The target is a helix-turn-helix transcriptional regulator from Hamadaea.

Target sequence: MAHDDCYGFVSDCRIRAVTELLSHTWDPVVLIALRPGPQRRSTLITAIGDISDKALTESLRRLTDRGLVTRTSESTARNVEYRLTPVGASLVQGPLATIGQWAMDHGDELLEPAAA

Starting binder sequence: SELAREIAEKAEELFREFFGDNFTLHVEENPYEWMIYVVGRANGAKFFMSIFEEGGKVFILFEVDDHEEVDAKVEEIARRLMEFVNEFLRRNQ

A model of the two together, with the target as the first chain:
Amino acid sequence: MAHDDCYGFVSDCRIRAVTELLSHTWDPVVLIALRPGPQRRSTLITAIGDISDKALTESLRRLTDRGLVTRTSESTARNVEYRLTPVGASLVQGPLATIGQWAMDHGDELLEPAAA
Amino acid sequence: SELAREIAEKAEELFREFFGDNFTLHVEENPYEWMIYVVGRANGAKFFMSIFEEGGKVFILFEVDDHEEVDAKVEEIARRLMEFVNEFLRRNQ
Repeated sequence: MAHDDCYGFVSDCRIRAVTELLSHTWDPVVLIALRPGPQRRSTLITAIGDISDKALTESLRRLTDRGLVTRTSESTARNVEYRLTPVGASLVQGPLATIGQWAMDHGDELLEPAAA
Repeated sequence: SELAREIAEKAEELFREFFGDNFTLHVEENPYEWMIYVVGRANGAKFFMSIFEEGGKVFILFEVDDHEEVDAKVEEIARRLMEFVNEFLRRNQ
């Protein structure tokens, strides 16, 4: 049965791929930070804030592996710029923009769920 | 890993060659995939280097905070590290 793990809205594998993407703290944030256009790693760190070099590098690698972000293909490269692919841009401008707006409206409620 | 130790030793050698004692460096390895980070400062400029495999090919990507002289030296270091890593992999294949 081809695509058996993709049937049903609640368990659809395509939905789970998106929720898995969102489960990484920094992946949606990095995607959003790339919305203005191509960015160097150092510029992304400044724009995002509180992200470590390692966390950013791992996020960029995951996003590149998934075809949402791209970079130069040269094996030794200085000051590499990362950019959204067409699919990545679609994700940022559609679903992530909506999530971002919701977060601006309600995010403080999530950050302080019980003074915990 | 053996490669991460070899890279750490080679990176230390190269940075000392170009910067004398005016550098700090730290090497970290991703525990689940082939990726090594070389991070530190040289002549006061922060640098970051990642070494990894993608599509069967080794990549070394680096960035140096706004410092042209350090950037040029790190670029040469990256080139020599690439030669070292490729030689290591060839001997162990």

All structures and effects described here are model-based predictions, and none has been tested experimentally.

## Variant 1: Phe48 and Glu75

Binder phenylalanine 48 goes to glutamate, and glutamate 75 to aspartate. In the starting design, our first reference, Phe48 sits on strand 3 against target Arg41 and Asp53, while Glu75 on helix 2 forms a salt bridge with target Arg78.

The variant shows poorer predicted binding, and the model cannot place it reliably. A carboxylate near Asp53 may be a poor substitute for a ring, and the shorter aspartate may not reach Arg78. Either could be responsible.

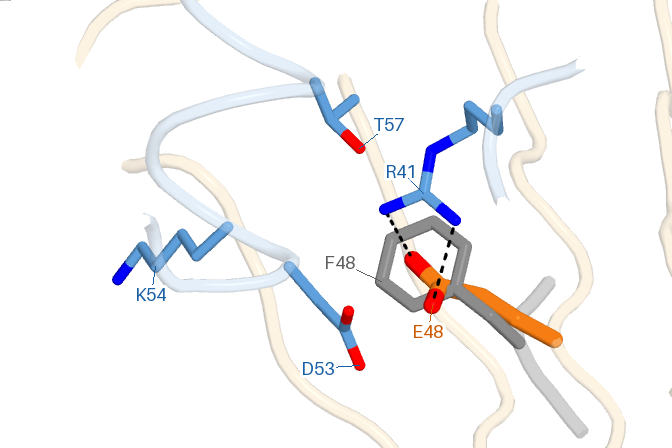
Binder phenylalanine 48 to glutamate near target Arg41, Asp53, Lys54 and Thr57, with the old side chain gray, the new one orange and target residues blue. In every panel, a dashed line is a polar contact in that particular model; the text counts only contacts that most of the models share.

## Variant 2: Glu63 and Asp65

Binder glutamate 63 becomes aspartate, and aspartate 65 becomes asparagine. Glu63, on strand 4, pairs with target Arg41, hydrogen bonds to the side chain and backbone of Ser42, and touches Asn79. The binder's Asp65 lies in a loop without lasting target contact.

This binder is predicted to underperform the reference, with no dependable binding mode. Glu63 is the likelier cause, since aspartate keeps the charge but has less reach, though the loop mutation cannot be excluded.

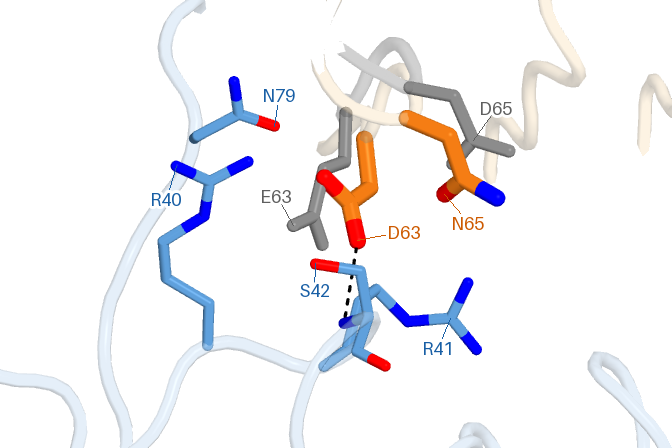
Binder glutamate 63 to aspartate and aspartate 65 to asparagine, with target Arg40, Arg41, Ser42 and Asn79.

## Variant 3: Ile60 and Leu61

On binder strand 4, isoleucine 60 changes to arginine and leucine 61 to methionine. The Ile60 backbone hydrogen bonds to the backbone of target Ser75 and Ala77, and Leu61 rests against target Arg71 and Ala77.

As a result, predicted affinity is lost, and the docking becomes uncertain. Arginine can make the same backbone bonds, but losing a β-branched residue may weaken the strand that presents them. Methionine may also fit less snugly than leucine.

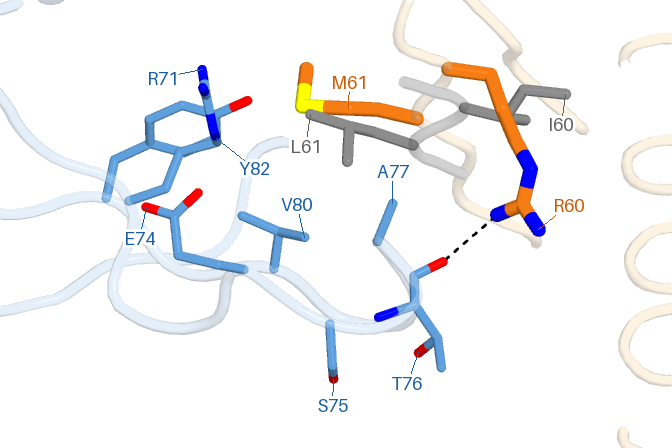
Binder leucine 61 to methionine and isoleucine 60 to arginine, with target Arg71, Glu74, Ser75, Thr76, Ala77, Val80 and Tyr82.

## Variant 4: Glu54 and Ala78

Here binder glutamate 54 goes to alanine, and alanine 78 to proline. Glu54, on strand 3, forms a salt bridge with target Arg71 but also sits near the like-charged target Asp65. Ala78, in helix 2, only grazes target Thr76.

The pair leaves the predicted hold on the target looser, and no trustworthy complex emerges. Alanine gives up the salt bridge, and proline tends to disrupt helices, so the cost could come from the interface, the fold or both.

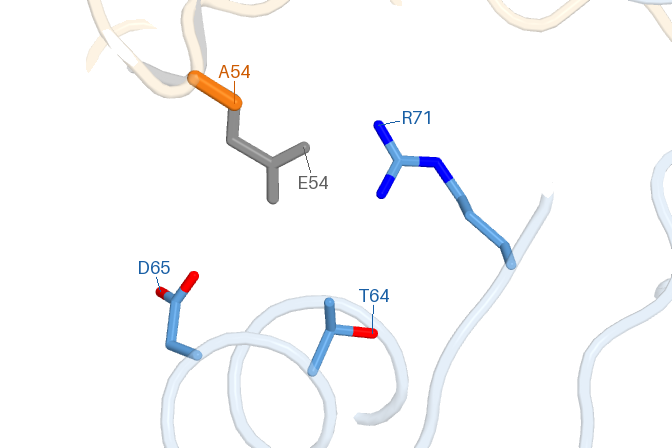
Binder glutamate 54 to alanine, overlaid on the reference pose, with target Thr64, Asp65 and Arg71.

## Variant 5: Ser at 63

Binder glutamate 63 goes to serine alone, changing the residue that engages target Arg41, Ser42 and Asn79.

After this mutation, predicted affinity is lower, and the binder's position is unresolved. Glu63 therefore matters in its own right. Serine can hydrogen bond, but it is uncharged and probably too short for this site.

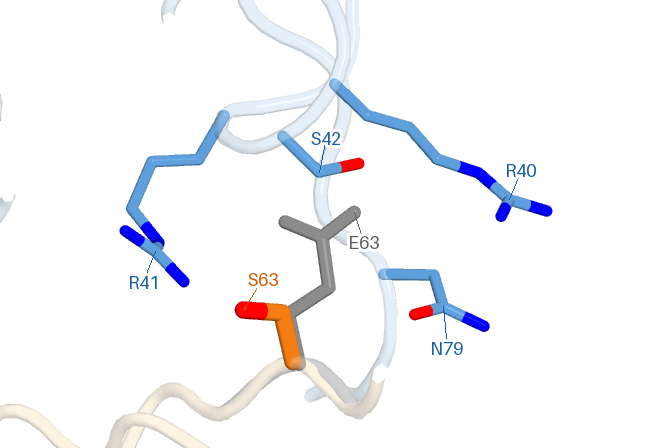
Binder glutamate 63 to serine, overlaid on the reference pose, with target Arg40, Arg41, Ser42 and Asn79.

## Variant 6: Lys at 63

Binder glutamate 63, the partner of target Arg41 and Ser42, now becomes lysine.

The lysine variant shows weaker modelled binding, again without a credible placement. Lysine has the length, but it brings positive charge toward an arginine and cannot accept the hydrogen bonds that a carboxylate can.

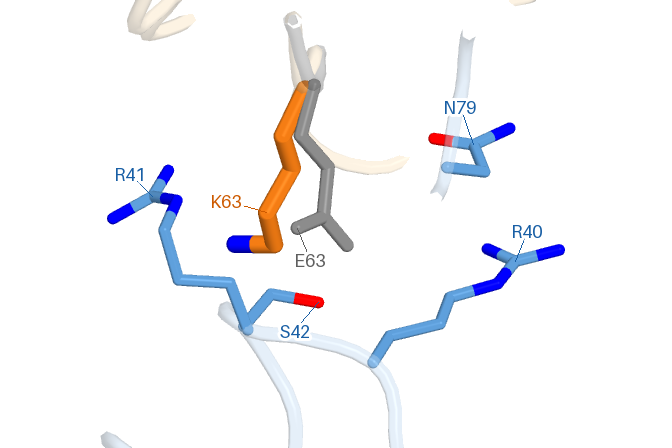
Binder glutamate 63 to lysine, overlaid on the reference pose, with target Arg40, Arg41, Ser42 and Asn79.

## Variant 7: Leu at 48

Binder phenylalanine 48, which lies against target Arg41 and Asp53, changes to leucine.

The binder falls short of the reference in the prediction, and its orientation is uncertain. Hydrophobicity alone is apparently insufficient. A broad, flat ring may suit the arginine better, or may help support the binder's own sheet.

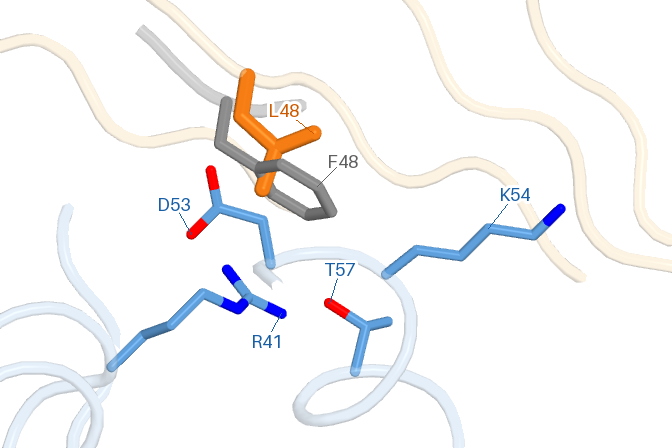
Binder phenylalanine 48 to leucine, with target Arg41, Asp53, Lys54 and Thr57.

## Variant 8: Arg at 63

Binder glutamate 63 goes to arginine, at the spot facing target Arg41, Ser42 and Asn79.

The mutation costs predicted affinity, and the model settles on no convincing arrangement. Like lysine, arginine offers hydrogen bond donors and positive charge where the target seems to want an acidic acceptor.

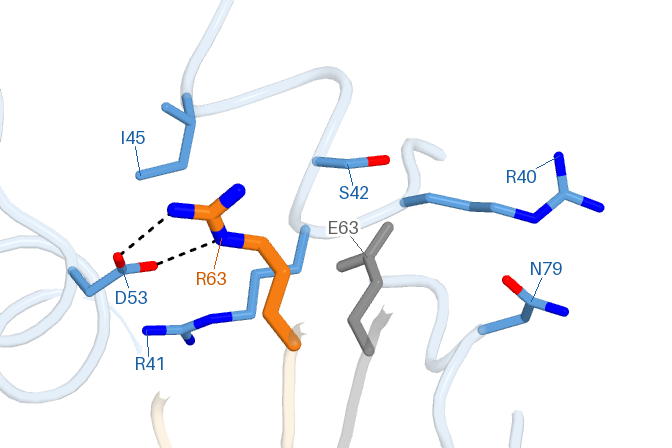
Binder glutamate 63 to arginine, with target Arg40, Arg41, Ser42, Ile45, Asp53 and Asn79.

## Variant 9: Phe48 and Glu63

Binder phenylalanine 48 becomes asparagine, and glutamate 63 becomes tryptophan. Both original residues contact target Arg41, Phe48 through packing and Glu63 through charge.

Together they leave the computed grip looser and the binding mode undefined. Arg41 probably loses both partners, and a bulky indole is unlikely to replace the bonds to Ser42. Their separate effects are unknown.

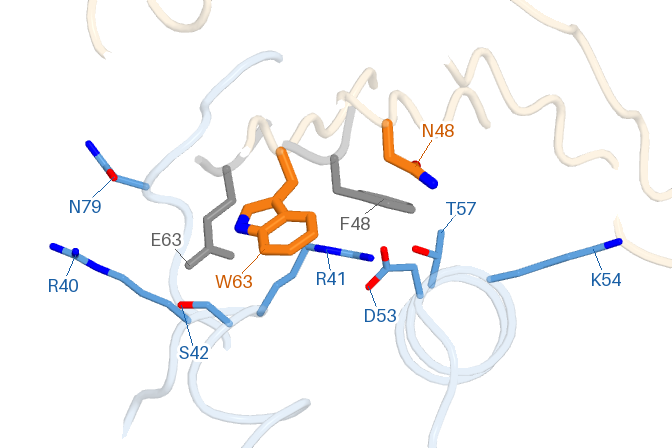
Binder glutamate 63 to tryptophan and phenylalanine 48 to asparagine, with target Arg40, Arg41, Ser42, Asp53, Lys54, Thr57 and Asn79.

## Variant 10: Tyr at 62

Binder phenylalanine 62 goes to tyrosine. This strand 4 residue pairs its backbone with target Ala77 and Asn79 and rests against Ala77 and Arg78.

After the swap, predicted affinity is higher, and this variant becomes the reference.

Tyr62 keeps the same contacts. Elsewhere, binder Val39 gains contact with target Asp53 as Phe48 loses it, and binder Asn30 and Tyr37 lose their hydrogen bonds to target Glu58. Binder Glu28 and Lys46 approach the like charges of target Glu58 and Arg41, respectively. These mixed shifts do not explain the gain, although a hydroxyl may suit the polar surroundings of Arg78.

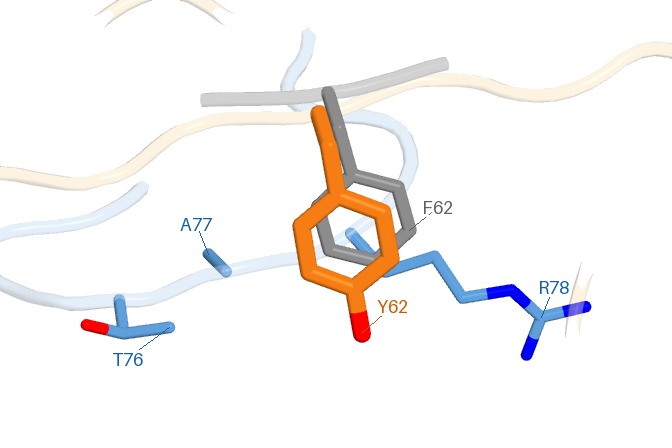
Binder phenylalanine 62 to tyrosine, with target Thr76, Ala77 and Arg78.

## Variant 11: Glu33 and Phe59

On the Tyr62 background, binder glutamate 33 goes to lysine and phenylalanine 59 to methionine. Glu33, on strand 2, forms a salt bridge with target Arg61 while lying near target Asp65. Phe59, on strand 4, touches target Glu74.

The variant shows better predicted binding, and both mutations are carried forward.

Lys33 pairs with Asp65 and lies against Arg61 despite their shared charge. Met59 contacts target Ser73 and Ser75. Binder Lys57 trades contact with Ser75 for a hydrogen bond to the Ser73 backbone, and Leu61 gains contact with target Arg71. Flexible methionine may let the strand settle better, but the credit cannot be divided between the mutations.

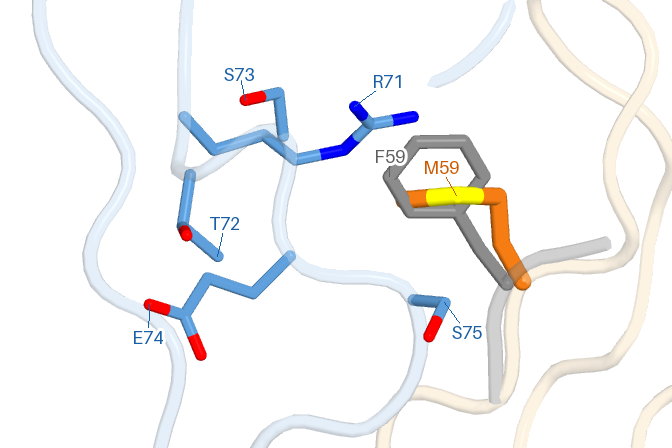
Binder phenylalanine 59 to methionine, with target Arg71, Thr72, Ser73, Glu74 and Ser75.

## Variant 12: Phe48 and Ser50

On binder strand 3, phenylalanine 48 becomes alanine and serine 50 becomes glutamate. Phe48 now lies against target Arg41 and Thr57, whereas Ser50 has no persistent partner.

This binder is expected to underperform the reference.

Ala48 hardly reaches Arg41, while Glu50 forms a salt bridge with it and touches Thr57. Binder Tyr37 and Glu63 add packing against target Asp53 and Arg41, respectively, and binder Glu28 loses its salt bridge to target Lys54. The new contacts seem not to make up for the missing ring, consistent with the leucine result.

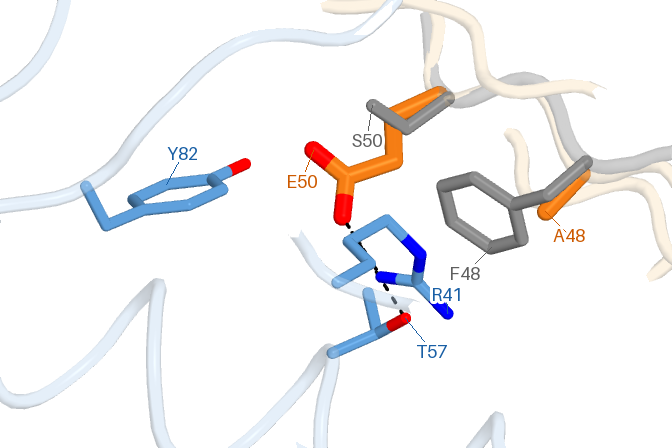
Binder serine 50 to glutamate and phenylalanine 48 to alanine, with target Arg41, Thr57 and Tyr82.

## Variant 13: Glu28 and Lys33

Binder glutamate 28 goes to tyrosine, as does lysine 33. Glu28, on strand 1, pairs with target Lys54 and sits near Glu58. Lys33 pairs with target Asp65 and touches Arg61.

As a result, a great deal of predicted affinity is lost.

Tyr28 only brushes Glu58, and Tyr33 lies against Arg61. Neither salt bridge survives, and binder Trp34 loses its backbone hydrogen bond to Arg61. Neutral rings relieve the like-charge encounters, but apparently offer too little to this charged helical surface.

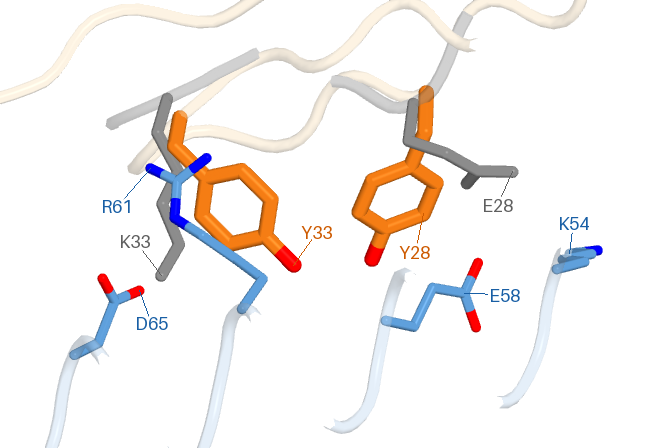
Binder lysine 33 to tyrosine and glutamate 28 to tyrosine, with target Lys54, Glu58, Arg61 and Asp65.

## Variant 14: Asp at 28

Binder glutamate 28, which pairs with target Lys54 close to Glu58, is shortened to aspartate.

This leaves the predicted hold about as it was, and the reference keeps Glu28.

Asp28 remains near Glu58 but loses the Lys54 salt bridge, which therefore seems dispensable. That casts suspicion on position 33 in the previous variant, although a bulky tyrosine at 28 could have its own cost.

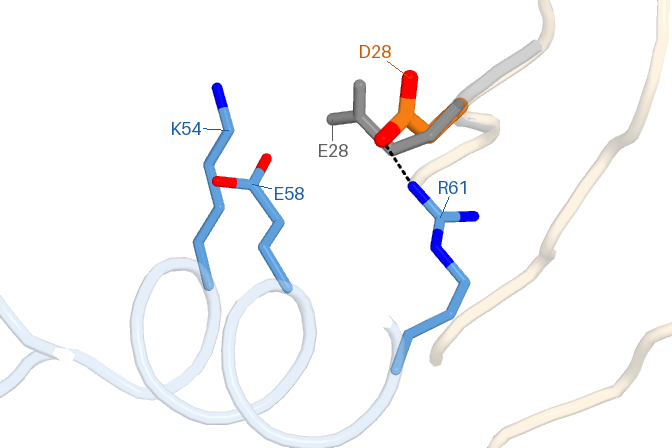
Binder glutamate 28 to aspartate, with target Lys54, Glu58 and Arg61.

## Variant 15: Phe48 and Tyr62

Binder phenylalanine 48 and tyrosine 62 each go to aspartate. Phe48 contacts target Arg41 and Thr57. Tyr62 lies against target Ala77 and Arg78, its backbone bonded to Ala77 and Asn79.

After these mutations, predicted affinity is much lower, and no reliable complex is found. Acids beside arginines look attractive on paper, but aspartate offers little packing surface and is a poor strand former, which probably outweighs any attraction.

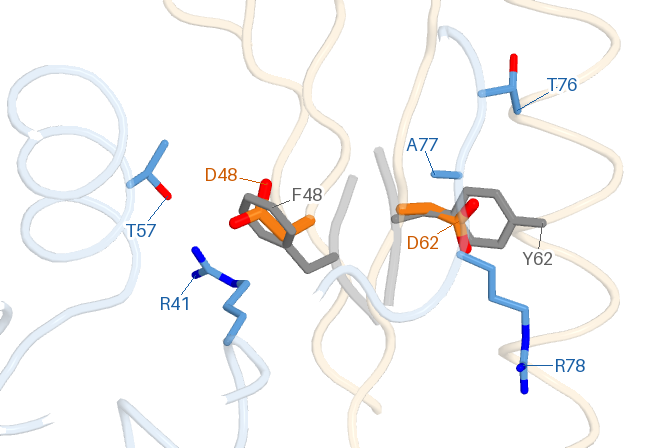
Binder tyrosine 62 to aspartate and phenylalanine 48 to aspartate, overlaid on the reference pose, with target Arg41, Thr57, Thr76, Ala77 and Arg78.

## Variant 16: Met35 and Ser50

Binder methionine 35 becomes leucine, and serine 50 becomes glutamate. Met35, on strand 2, touches target Thr57 and Arg61, while Ser50 makes no stable contact.

The variant shows stronger predicted binding and takes over as the reference.

Leu35 keeps only the Arg61 contact, and Glu50 hydrogen bonds to target Tyr82. Binder Glu63 adds packing against target Arg41, while the salt bridge from binder Glu28 to Lys54 and the bond from binder Trp34 to Arg61 disappear. Unlike in variant 12, Glu50 has Phe48 beside it and takes a different partner. That new bond may help, though Leu35 could equally be responsible.

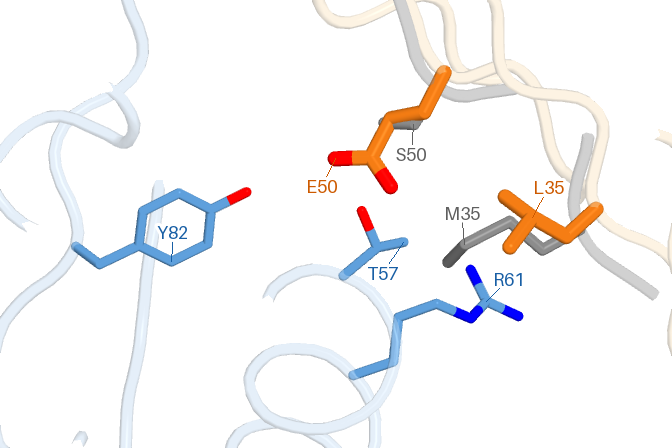
Binder methionine 35 to leucine and serine 50 to glutamate, with target Thr57, Arg61 and Tyr82.

## Variant 17: Tyr62 and Glu63

Binder tyrosine 62 goes to aspartate, and glutamate 63 to valine. Tyr62 pairs with the backbone of target Ala77 and Asn79 and touches Ala77 and Arg78. Glu63 now forms a salt bridge with target Arg40, hydrogen bonds to the Arg41 and Ser42 backbone and the Ser42 side chain, and touches Asn79.

This binder is predicted to fall far below the reference, and its placement is unreliable. Valine suits a strand but cannot supply the carboxylate's bonds, and aspartate removes the neighbouring ring. Both probably contribute.

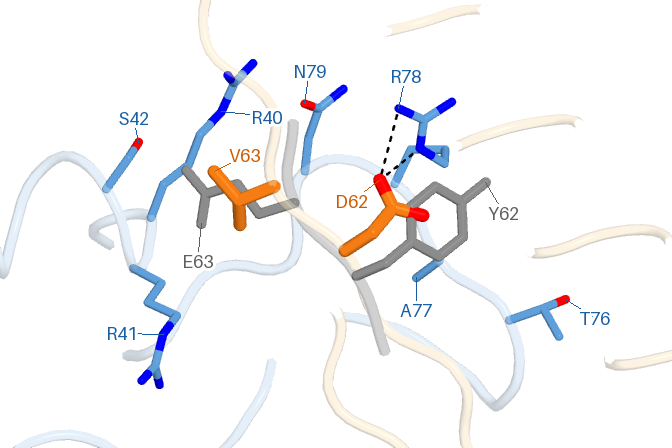
Binder tyrosine 62 to aspartate and glutamate 63 to valine, with target Arg40, Arg41, Ser42, Thr76, Ala77, Arg78 and Asn79.

## What this target wants

The best design is variant 16, which carries Lys33, Leu35, Glu50, Met59 and Tyr62. Its predicted binding is far better than the starting design's, and its interface is modelled with confidence.

Final binder sequence: SELAREIAEKAEELFREFFGDNFTLHVEENPYKWLIYVVGRANGAKFFMEIFEEGGKVMILYEVDDHEEVDAKVEEIARRLMEFVNEFLRRNQ

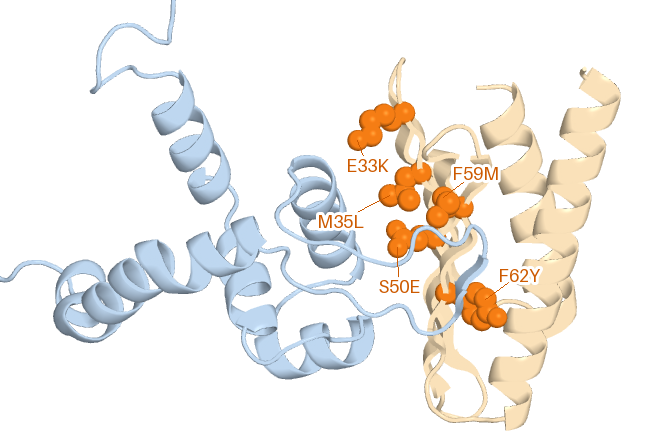
The final complex, with the target pale blue, the binder pale orange and side chains that differ from the start as orange spheres.

The predictions favor a binder whose strand 4 pairs with the target backbone, through Ile60 and Tyr62, at Ser75, Ala77 and Asn79. The clearest side-chain preferences are glutamate at binder position 63, reaching target Arg40 to Ser42, and phenylalanine at 48 against target Arg41. Every variant replacing either fares worse. At 62, beside target Arg78, tyrosine is preferred to phenylalanine.

Support for the other positions comes only from paired mutations. The favored combinations are Lys33 facing target Asp65 with Met59 along target Ser73 to Ser75, and Leu35 against target Arg61 with Glu50 bonded to target Tyr82. The best design also keeps salt bridges from binder Lys46, Glu54 and Asp71 to target Asp53, Arg71 and Arg78, respectively, though none is tested alone. Position 28 accepts either acid.

The predictions argue against shortening, neutralizing or reversing the charge of Glu63, and against trading the rings at 48 and 62 for smaller or acidic residues. With less certainty, they also disfavor tyrosines at 28 and 33 together, arginine at 60 with methionine at 61, and proline in helix 2.